Some binding sites ask for one kind of chemistry, and this one asks for at least two. The target is a PAC domain-containing protein from Sphingomonadaceae, and the site combines a helix with neighboring strands and loops. Acidic side chains sit close to greasy ones, so a binder has to answer negative charge and also cover nonpolar surface. The binder here is a small helical protein of 82 residues. Everything below, poses and outcomes alike, was computed rather than measured, and the predicted effects on binding may turn out to be wrong.

The target sequence: MTNTLIYAPGIITSSPVERVGDDVPPATALPGLPARWWCDLSDDSLRWEHGVFDLFGIARGQRLDRRAIVEMYAAPSRDLLDHLRSTAIATRGSFTFEAEIVRPDGAMRWMRVVADTVATNGRTTHLYGTKCDITHEMSAAVTVTATTA

The starting binder: MSELEREARELIRGMSASGLEVLQRLLRRLRRSVGDGARRERKFRQILQAIARNDPEPNASPRRSEDELADFLADFFRRRRR

The two are predicted to dock like this:
């Protein structure tokens, strides 16, 4: 059977993002490296690489509750996520979009979310992908226009 | 007509019904937000492109009249009549 490896959490833990110190100084802060995430649709459980905890500003290894995490999305980003996620689940598709989140300490971040699906017997069972801090991209574009008063 | 408005009309014309419903809801939320016009336009384009980029059925029955498109975009391009 070619589909026995439907869920591969070991791939996530065995292929973590290389966290070597890149000495290239970014314009504002170290750019967020893409970090992996998974969601099991049977119970909405989440599994994150450490970089996703850092992006959301919560303690690494903290217990994850998908509903609580989604509350950290700004409302327009939450609505967009709900649409894209539901569509991908229904169609066994994928999506990429930029979302705004607010950390527990009130700091706002932009992230690029990449998501794909895993299906068994024609039914989507998991979502997985990456999240990457892109706040520097959004701030740099605004700064270049110099429209702050 | 701005470049953003032209882009929006092209993308909306080909959107699925579900994508358009979400776009409309998000545009109403953006209309209520406080901010300068440039920031609103950047958020609008970001949302528009995200929905269009991820639409599973583009070009599915694009029977949208120019009046429907104008109604959709009025709040962002100051074209809507009261």
């Amino acid at each position: 059977m070619t589909n026995t490896l439907i869920y591969a959490p070991g791939i996530i833990t065995s292929s973590p993002v290389e966290r070597v110190g890149d000495d290239v100084p970014p314009a504002t802060a170290l750019p967020g490296l893409p970090a992996r995430w998974w969601c099991d649709l049977s119970d909405d459980s989440l599994r994150w690489e450490h970089g996703v905890f850092d992006l959301f500003g919560i303690a690494r290894g903290q217990r994850l509750d998908r509903r609580a995490i989604v509350e950290m999305y700004a409302a327009p980003s939450r609505d967009l996520l709900d649409h894209l996620r539901s569509t991908a689940i229904a169609t066994r598709g994928s999506f990429t979009f930029e979302a705004e989140i607010v950390r527990p300490d009130g700091a706002m971040r932009w992230m690029r979310v990449v998501a794909d699906t895993v299906a068994t017997n024609g039914r989507t069972t998991h979502l997985y992908g990456t999240k990457c801090d892109i706040t520097h991209e959004m701030s740099a574009a605004v700064t270049v226009t110099a429209t702050t008063a | 007509m701005s470049e953003l408005e032209r882009e929006a009309r092209e993308l909306i014309r080909g959107m699925s019904a579900s994508g358009l419903e979400v776009l409309q809801r998000l545009l109403r939320r953006l209309r209520r937000s406080v901010g300068d016009g440039a920031r609103r336009e950047r958020k609008f384009r970001q949302i528009l492109q995200a929905i269009a980029r991820n639409d599973p059925e583009p070009n599915a029955s694009p029977r949208r009249s120019e009046d429907e498109l104008a109604d959709f975009l009025a709040d962002f391009f100051r074209r809507r009549r009261r």

In the starting model, the binder's second and third helices did most of the work. On helix 2, Val22 packed against the target's His83, Leu26 against Asp79 and Leu80, and Arg29 formed a salt bridge with Asp79. On helix 3, Lys43 paired with the target's Glu100 and Arg53 with Glu98, while Gln46, Ala50, Ile51 and Asn54 filled in around them. Each candidate below changed a few binder residues in the running best, which at first was this starting design.

The first candidate combined A50V, N54L and P56T. Ala50 packed on the target's Leu80. Asn54 sat against Leu84 and Phe95 and hydrogen-bonded to the backbone of Thr96, and Pro56, in the loop after helix 3, touched Thr87. With this variant on the binder, predicted affinity was greatly decreased relative to the running best, so the starting design stayed in place. The model gave no reliable pose, so the new contacts can't be read. Valine's extra bulk at position 50 may have hurt, but three changes came together and none can be singled out.

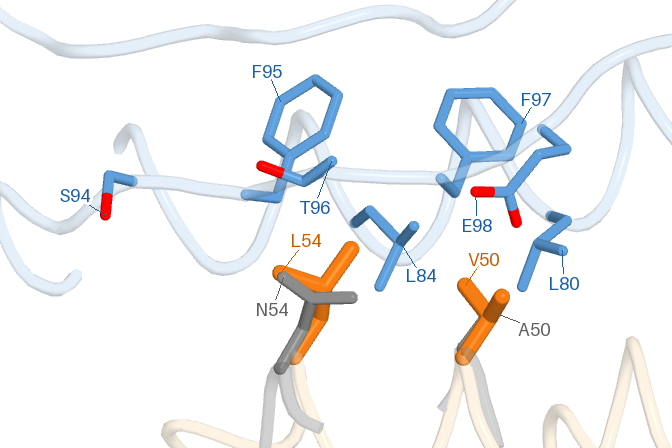
Close-up of N54L and A50V laid onto the earlier design's pose, with the old side chains gray, the new ones orange and target residues including Leu80, Leu84, Phe95 and Thr96 blue. In every panel, a dashed line is a polar contact in that particular model; only those that persist from model to model count as bonds in the text.

Next came L26E with R53E. Leu26 covered the target's Asp79 and Leu80 from helix 2, and Arg53, on helix 3, held Glu98 in a salt bridge and hydrogen-bonded to the backbone of Thr96. Once this variant was adopted, the binder was predicted to bind the target much more loosely, and it was dropped. The interface could not be modelled with confidence. Charge offers a likely reason: both changes brought a negative side chain to a spot where the target already has one.

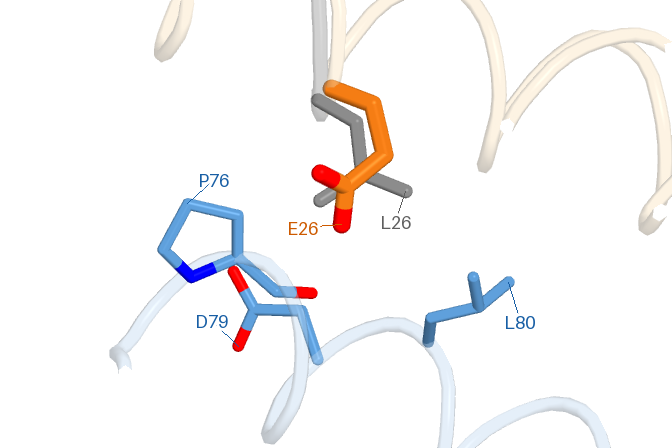
Close-up of L26E laid onto the earlier design's pose, near the target's Pro76, Asp79 and Leu80.

The third candidate paired K43F with A50S, both on helix 3. Lys43 made a salt bridge with the target's Glu100, and Ala50 packed on Leu80. The pair rendered the binder far more potent at binding the target, by prediction, and became the running best. Phe43 now packed on Ala74, Pro76, Glu100 and Trp110, and Ser50 kept its contact with Leu80. Val34 gained Pro76 and Arg42 gained Met138, while Asn54 lost its hydrogen bond to Thr96 and Pro56 lost Thr87. The likely gain is a broad aromatic face on a largely nonpolar patch, though the two changes were not tested apart.

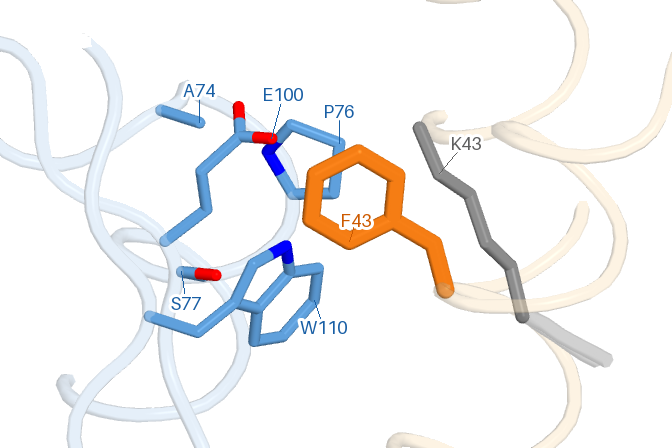
Close-up of K43F with the target's Ala74, Pro76, Ser77, Glu100 and Trp110.

L11N and S33E followed. Leu11, on helix 1, had no steady contact with the target, and Ser33, near the end of helix 2, only grazed Ala75 and Pro76. As for L11N and S33E on this binder, it was predicted to bind the target about as well as the running best, which was kept. Asn11 still touched nothing. Glu33 packed on Ala75 but came close to Asp79, and that like charge may have offset whatever the new contact offered.

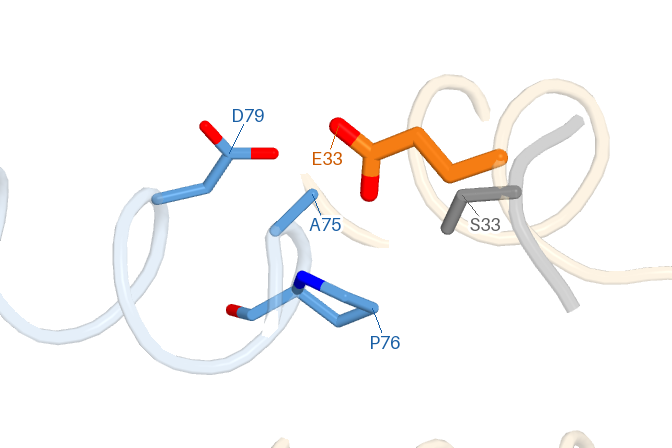
Close-up of S33E with the target's Ala75, Pro76 and Asp79.

Another candidate carried R29F, L30Y and N54T. On helix 2, Arg29 held Asp79 in a salt bridge and Leu30 packed on Pro76. On helix 3, Asn54 lay against Leu84 and Phe95. For this variant, predicted affinity was far lower than the running best's, so nothing was carried forward. No trustworthy pose emerged. Phenylalanine cannot replace arginine's positive charge opposite Asp79, which is a plausible part of the loss, but the other two changes may have contributed.

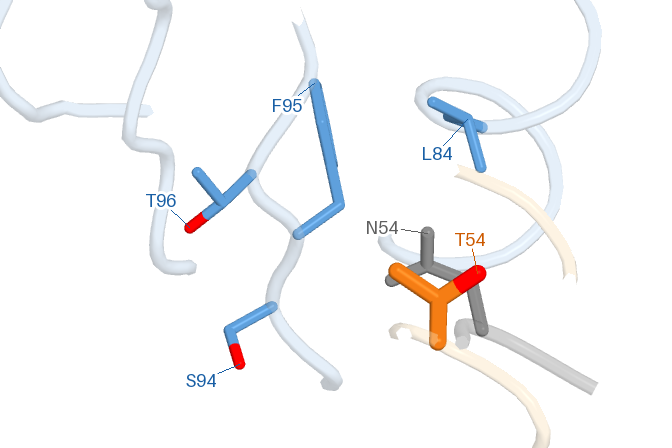
Close-up of N54T with the target's Leu84, Ser94, Phe95 and Thr96.

E10R, I12V and R63K were tried together. Glu10 and Ile12 sit on helix 1 and Arg63 in a loop, and none had a steady contact with the target. With the variant adopted, the binder was predicted to bind the target much as before, and the running best stayed. The replacements made no steady contacts either. Positions this far from the interface would be expected to matter little to it directly.

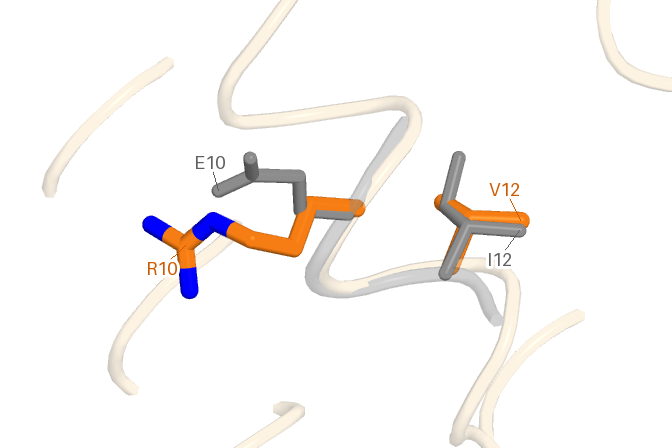
Close-up of E10R and I12V, with the old binder laid onto the new pose and no target residue near enough to be drawn.

The next candidate made V22S and L26N on helix 2, where Val22 packed on His83 and Leu26 on Asp79 and Leu80. The two changes rendered the binder much less potent at binding the target, according to the prediction, and were set aside. Ser22 kept its place against His83 and added a hydrogen bond, but Asn26 made only faint contact with Asp79 and His83. Ile47 picked up Leu80. Swapping two nonpolar side chains for polar ones probably weakened the greasy part of the contact.

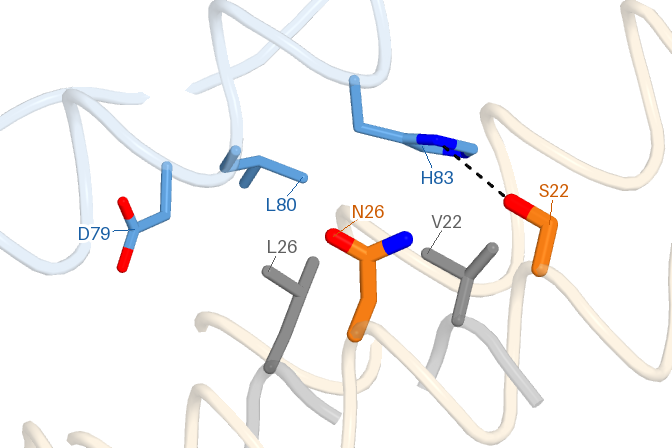
Close-up of L26N and V22S with the target's Asp79, Leu80 and His83.

Then came L30F, F43W and I51R. Leu30 packed on Pro76, Phe43 on Ala74, Pro76, Glu100 and Trp110, and Ile51, on helix 3, made slight contact with Leu80. As for this trio on the binder, it was predicted to bind the target far more loosely, and the running best held. The pose was too uncertain to interpret. Arginine at 51 would set a charge near nonpolar Leu80, one possible reason among three changes.

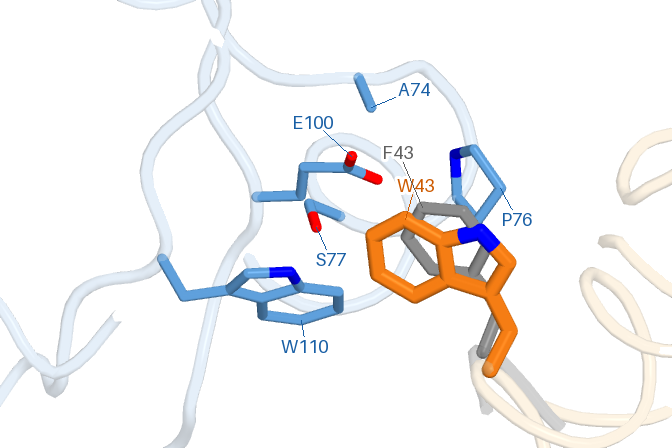
Close-up of F43W with the target's Ala74, Pro76, Ser77, Glu100 and Trp110.

S33M and F43S were tested as a pair. Ser33 grazed Ala75 and Pro76, and Phe43 was the aromatic anchor just described. Predicted affinity for this variant was greatly decreased relative to the running best, so Phe43 and Ser33 both remained. Again the model settled on no dependable pose. Serine is small and polar, so it probably could not cover the surface that phenylalanine had covered, although S33M was not separated from it.

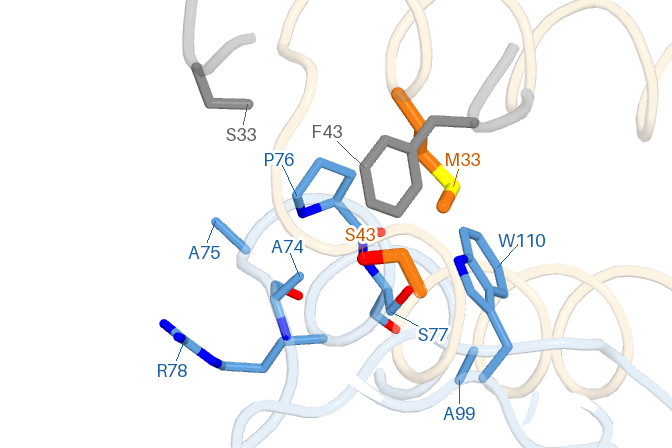
Close-up of F43S and S33M laid onto the earlier design's pose, near target residues including Ala74, Pro76 and Trp110.

R42H and F43M altered neighboring residues on helix 3. Arg42 packed on Trp110 and Met138, and Phe43 on its usual four residues. Once this variant was adopted, the binder was predicted to bind the target more loosely, and it was not kept. His42 held both of its contacts, while Met43 kept Pro76 and Trp110 but lost Ala74 and Glu100. Methionine lacks an aromatic ring, which may account for the thinner contact.

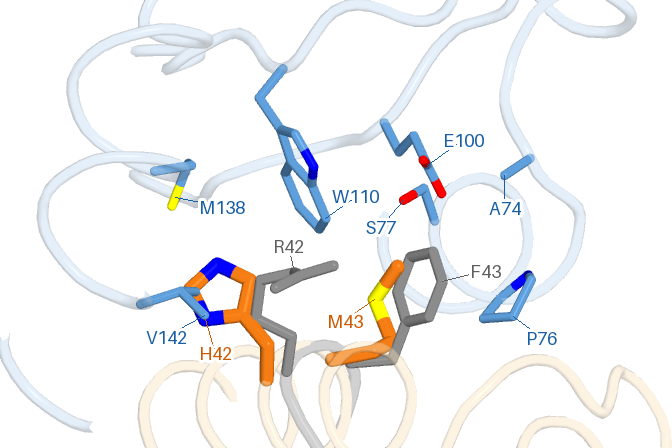
Close-up of F43M and R42H with target residues including Pro76, Glu100, Trp110 and Met138.

The following candidate joined R25A, L26A and F43I. Arg25, on helix 2, made slight contact with His83, Leu26 packed on Asp79 and Leu80, and Phe43 filled the patch around Pro76 and Trp110. The three changes rendered the binder far less potent at binding the target, in the model's estimate, and the running best was unchanged. No pose could be trusted. All three side chains became smaller, so lost contact area is a reasonable guess.

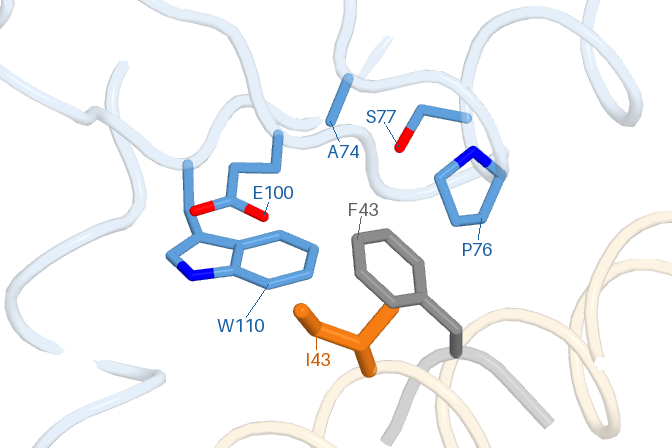
Close-up of F43I with the target's Ala74, Pro76, Ser77, Glu100 and Trp110.

R39D and R53L removed two arginines from helix 3. Arg39 formed a salt bridge with Glu100, and Arg53 had its salt bridge with Glu98 and its hydrogen bond to the backbone of Thr96. As for R39D and R53L on this binder, it was predicted to bind the target more loosely, so both arginines stayed. Asp39 had no steady contact and Leu53 only brushed Thr96. The likely cost was the loss of two positive charges that faced acids.

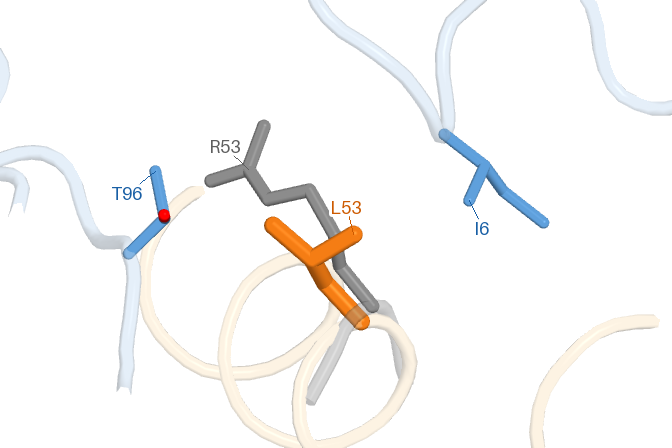
Close-up of R53L, with the old binder laid onto the new pose, near the target's Ile6 and Thr96.

R25E and F43W came next. Arg25 touched His83 lightly, and Phe43 packed on Ala74, Pro76, Glu100 and Trp110. With this variant, predicted affinity was decreased relative to the running best, which remained. Glu25 made no steady contact. Trp43 kept all four of phenylalanine's contacts and added a hydrogen bond to Glu100, and Asn54 regained its bond to Thr96, though Val34 lost Pro76. These contacts do not clearly explain the drop.

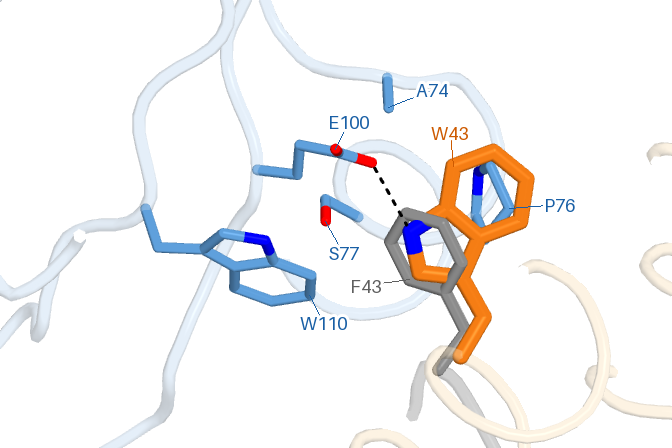
Close-up of F43W, this time from the candidate with R25E, near the target's Pro76, Glu100 and Trp110.

L30Q and I51T put polar side chains in place of two nonpolar ones. Leu30 packed on Pro76, and Ile51 made slight contact with Leu80. Once the variant was adopted, the binder was predicted to bind the target much more loosely, and neither change was retained. Yet both replacements kept those contacts, and Gln46 even gained a hydrogen bond to Glu98. Polar groups may suit these nonpolar neighbors less well, but the contact list alone does not show why the loss was so large.

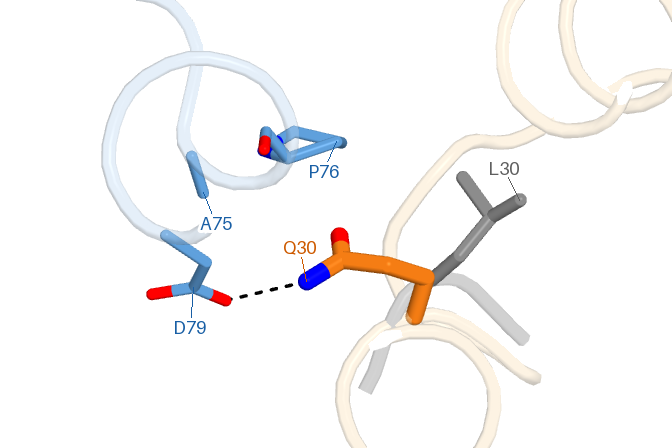
Close-up of L30Q with the target's Ala75, Pro76 and Asp79.

L26M was joined to R53D. Leu26 packed on Asp79 and Leu80, and Arg53 made its salt bridge with Glu98 and its hydrogen bond to Thr96. The pair rendered the binder less potent at binding the target, by prediction, and was rejected. Met26 kept both contacts and added His83, and Asn54 regained its bond to Thr96, but Asp53 had no steady contact. Replacing a positive charge with a negative one near Glu98 is the likelier problem.

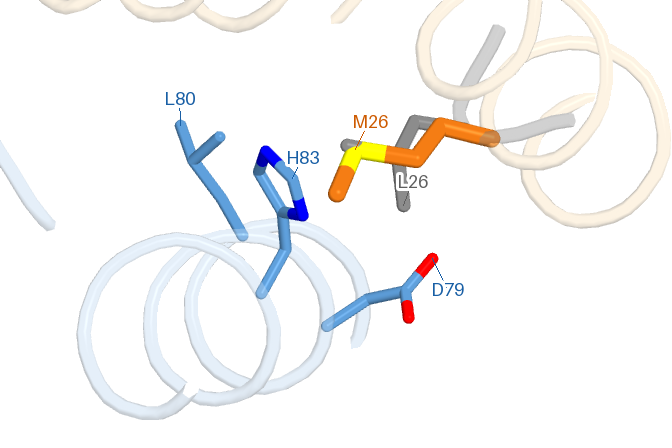
Close-up of L26M with the target's Asp79, Leu80 and His83.

Another candidate took S33E again, now with G35S and G37P. Ser33 grazed Ala75 and Pro76, while Gly35, in the loop between helices 2 and 3, and Gly37, at the start of helix 3, had no steady contact. As for these three on the binder, it was predicted to bind the target more tightly, and it became the running best. Glu33 packed on Ala75 and Pro76, still close to Asp79. Asn54 regained its bond to Thr96, and Gln46 lost Glu98. Replacing two flexible glycines may have steadied the binder's own fold, but the contacts do not prove it.

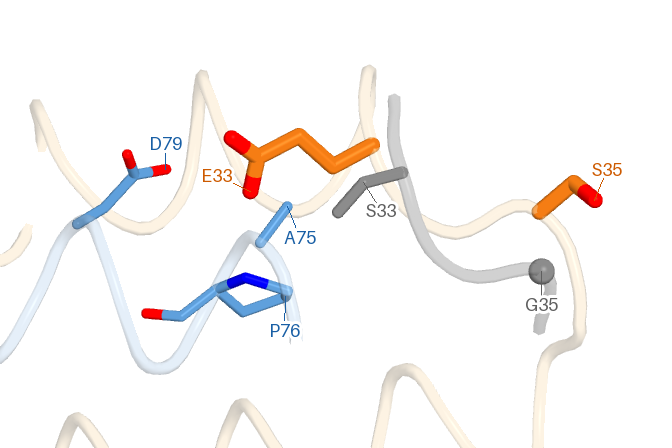
Close-up of S33E and G35S with the target's Ala75, Pro76 and Asp79.

That last candidate was the best overall, with a large predicted improvement over the starting design. It carries S33E, G35S, G37P, K43F and A50S.

The best design: MSELEREARELIRGMSASGLEVLQRLLRRLRREVSDPARRERFFRQILQSIARNDPEPNASPRRSEDELADFLADFFRRRRR

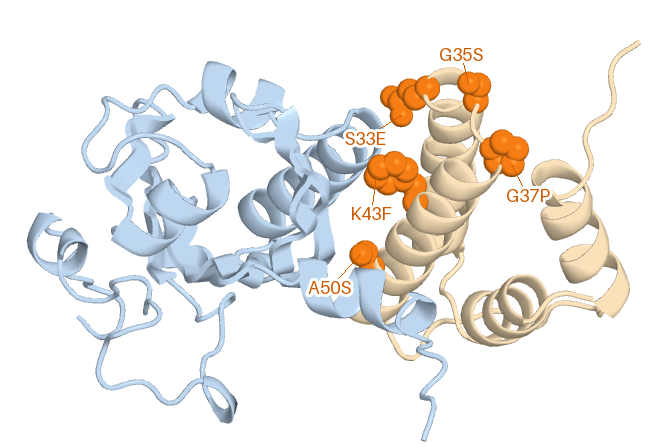
The whole complex, with the target pale blue, the binder pale orange and the side chains that differ from the start shown as orange spheres.

What, then, does this target seem to want? The predictions favor phenylalanine at binder position 43, against the target's Ala74, Pro76 and Trp110. Serine, methionine, isoleucine and tryptophan all came out worse there, each alongside other changes, so being aromatic may not be enough. They also favor a nonpolar side chain at 26, over Leu80: glutamate, asparagine and alanine all appeared in much weaker candidates, while methionine kept the contacts but was tested only with R53D. Leucine at 30 and valine at 22 look worth keeping on the same grounds, with less certainty.

Around that greasy core, the target's acids call for positive charge. Arg29 faces Asp79, Arg39 faces Glu100 and Arg53 faces Glu98, and every candidate that replaced one of them was predicted to bind less well. Acidic residues at 39 and 53 look especially unwise. Asn54 is best left alone, since leucine and threonine both came with large predicted losses, and position 50 seems to accept a small serine.

Position 33 tolerated glutamate despite nearby Asp79, and the glycine replacements at 35 and 37 are promising only as part of that set. Helix 1 changes at 10, 11 and 12 made little predicted difference, which makes that face a poor place to look for tighter binding.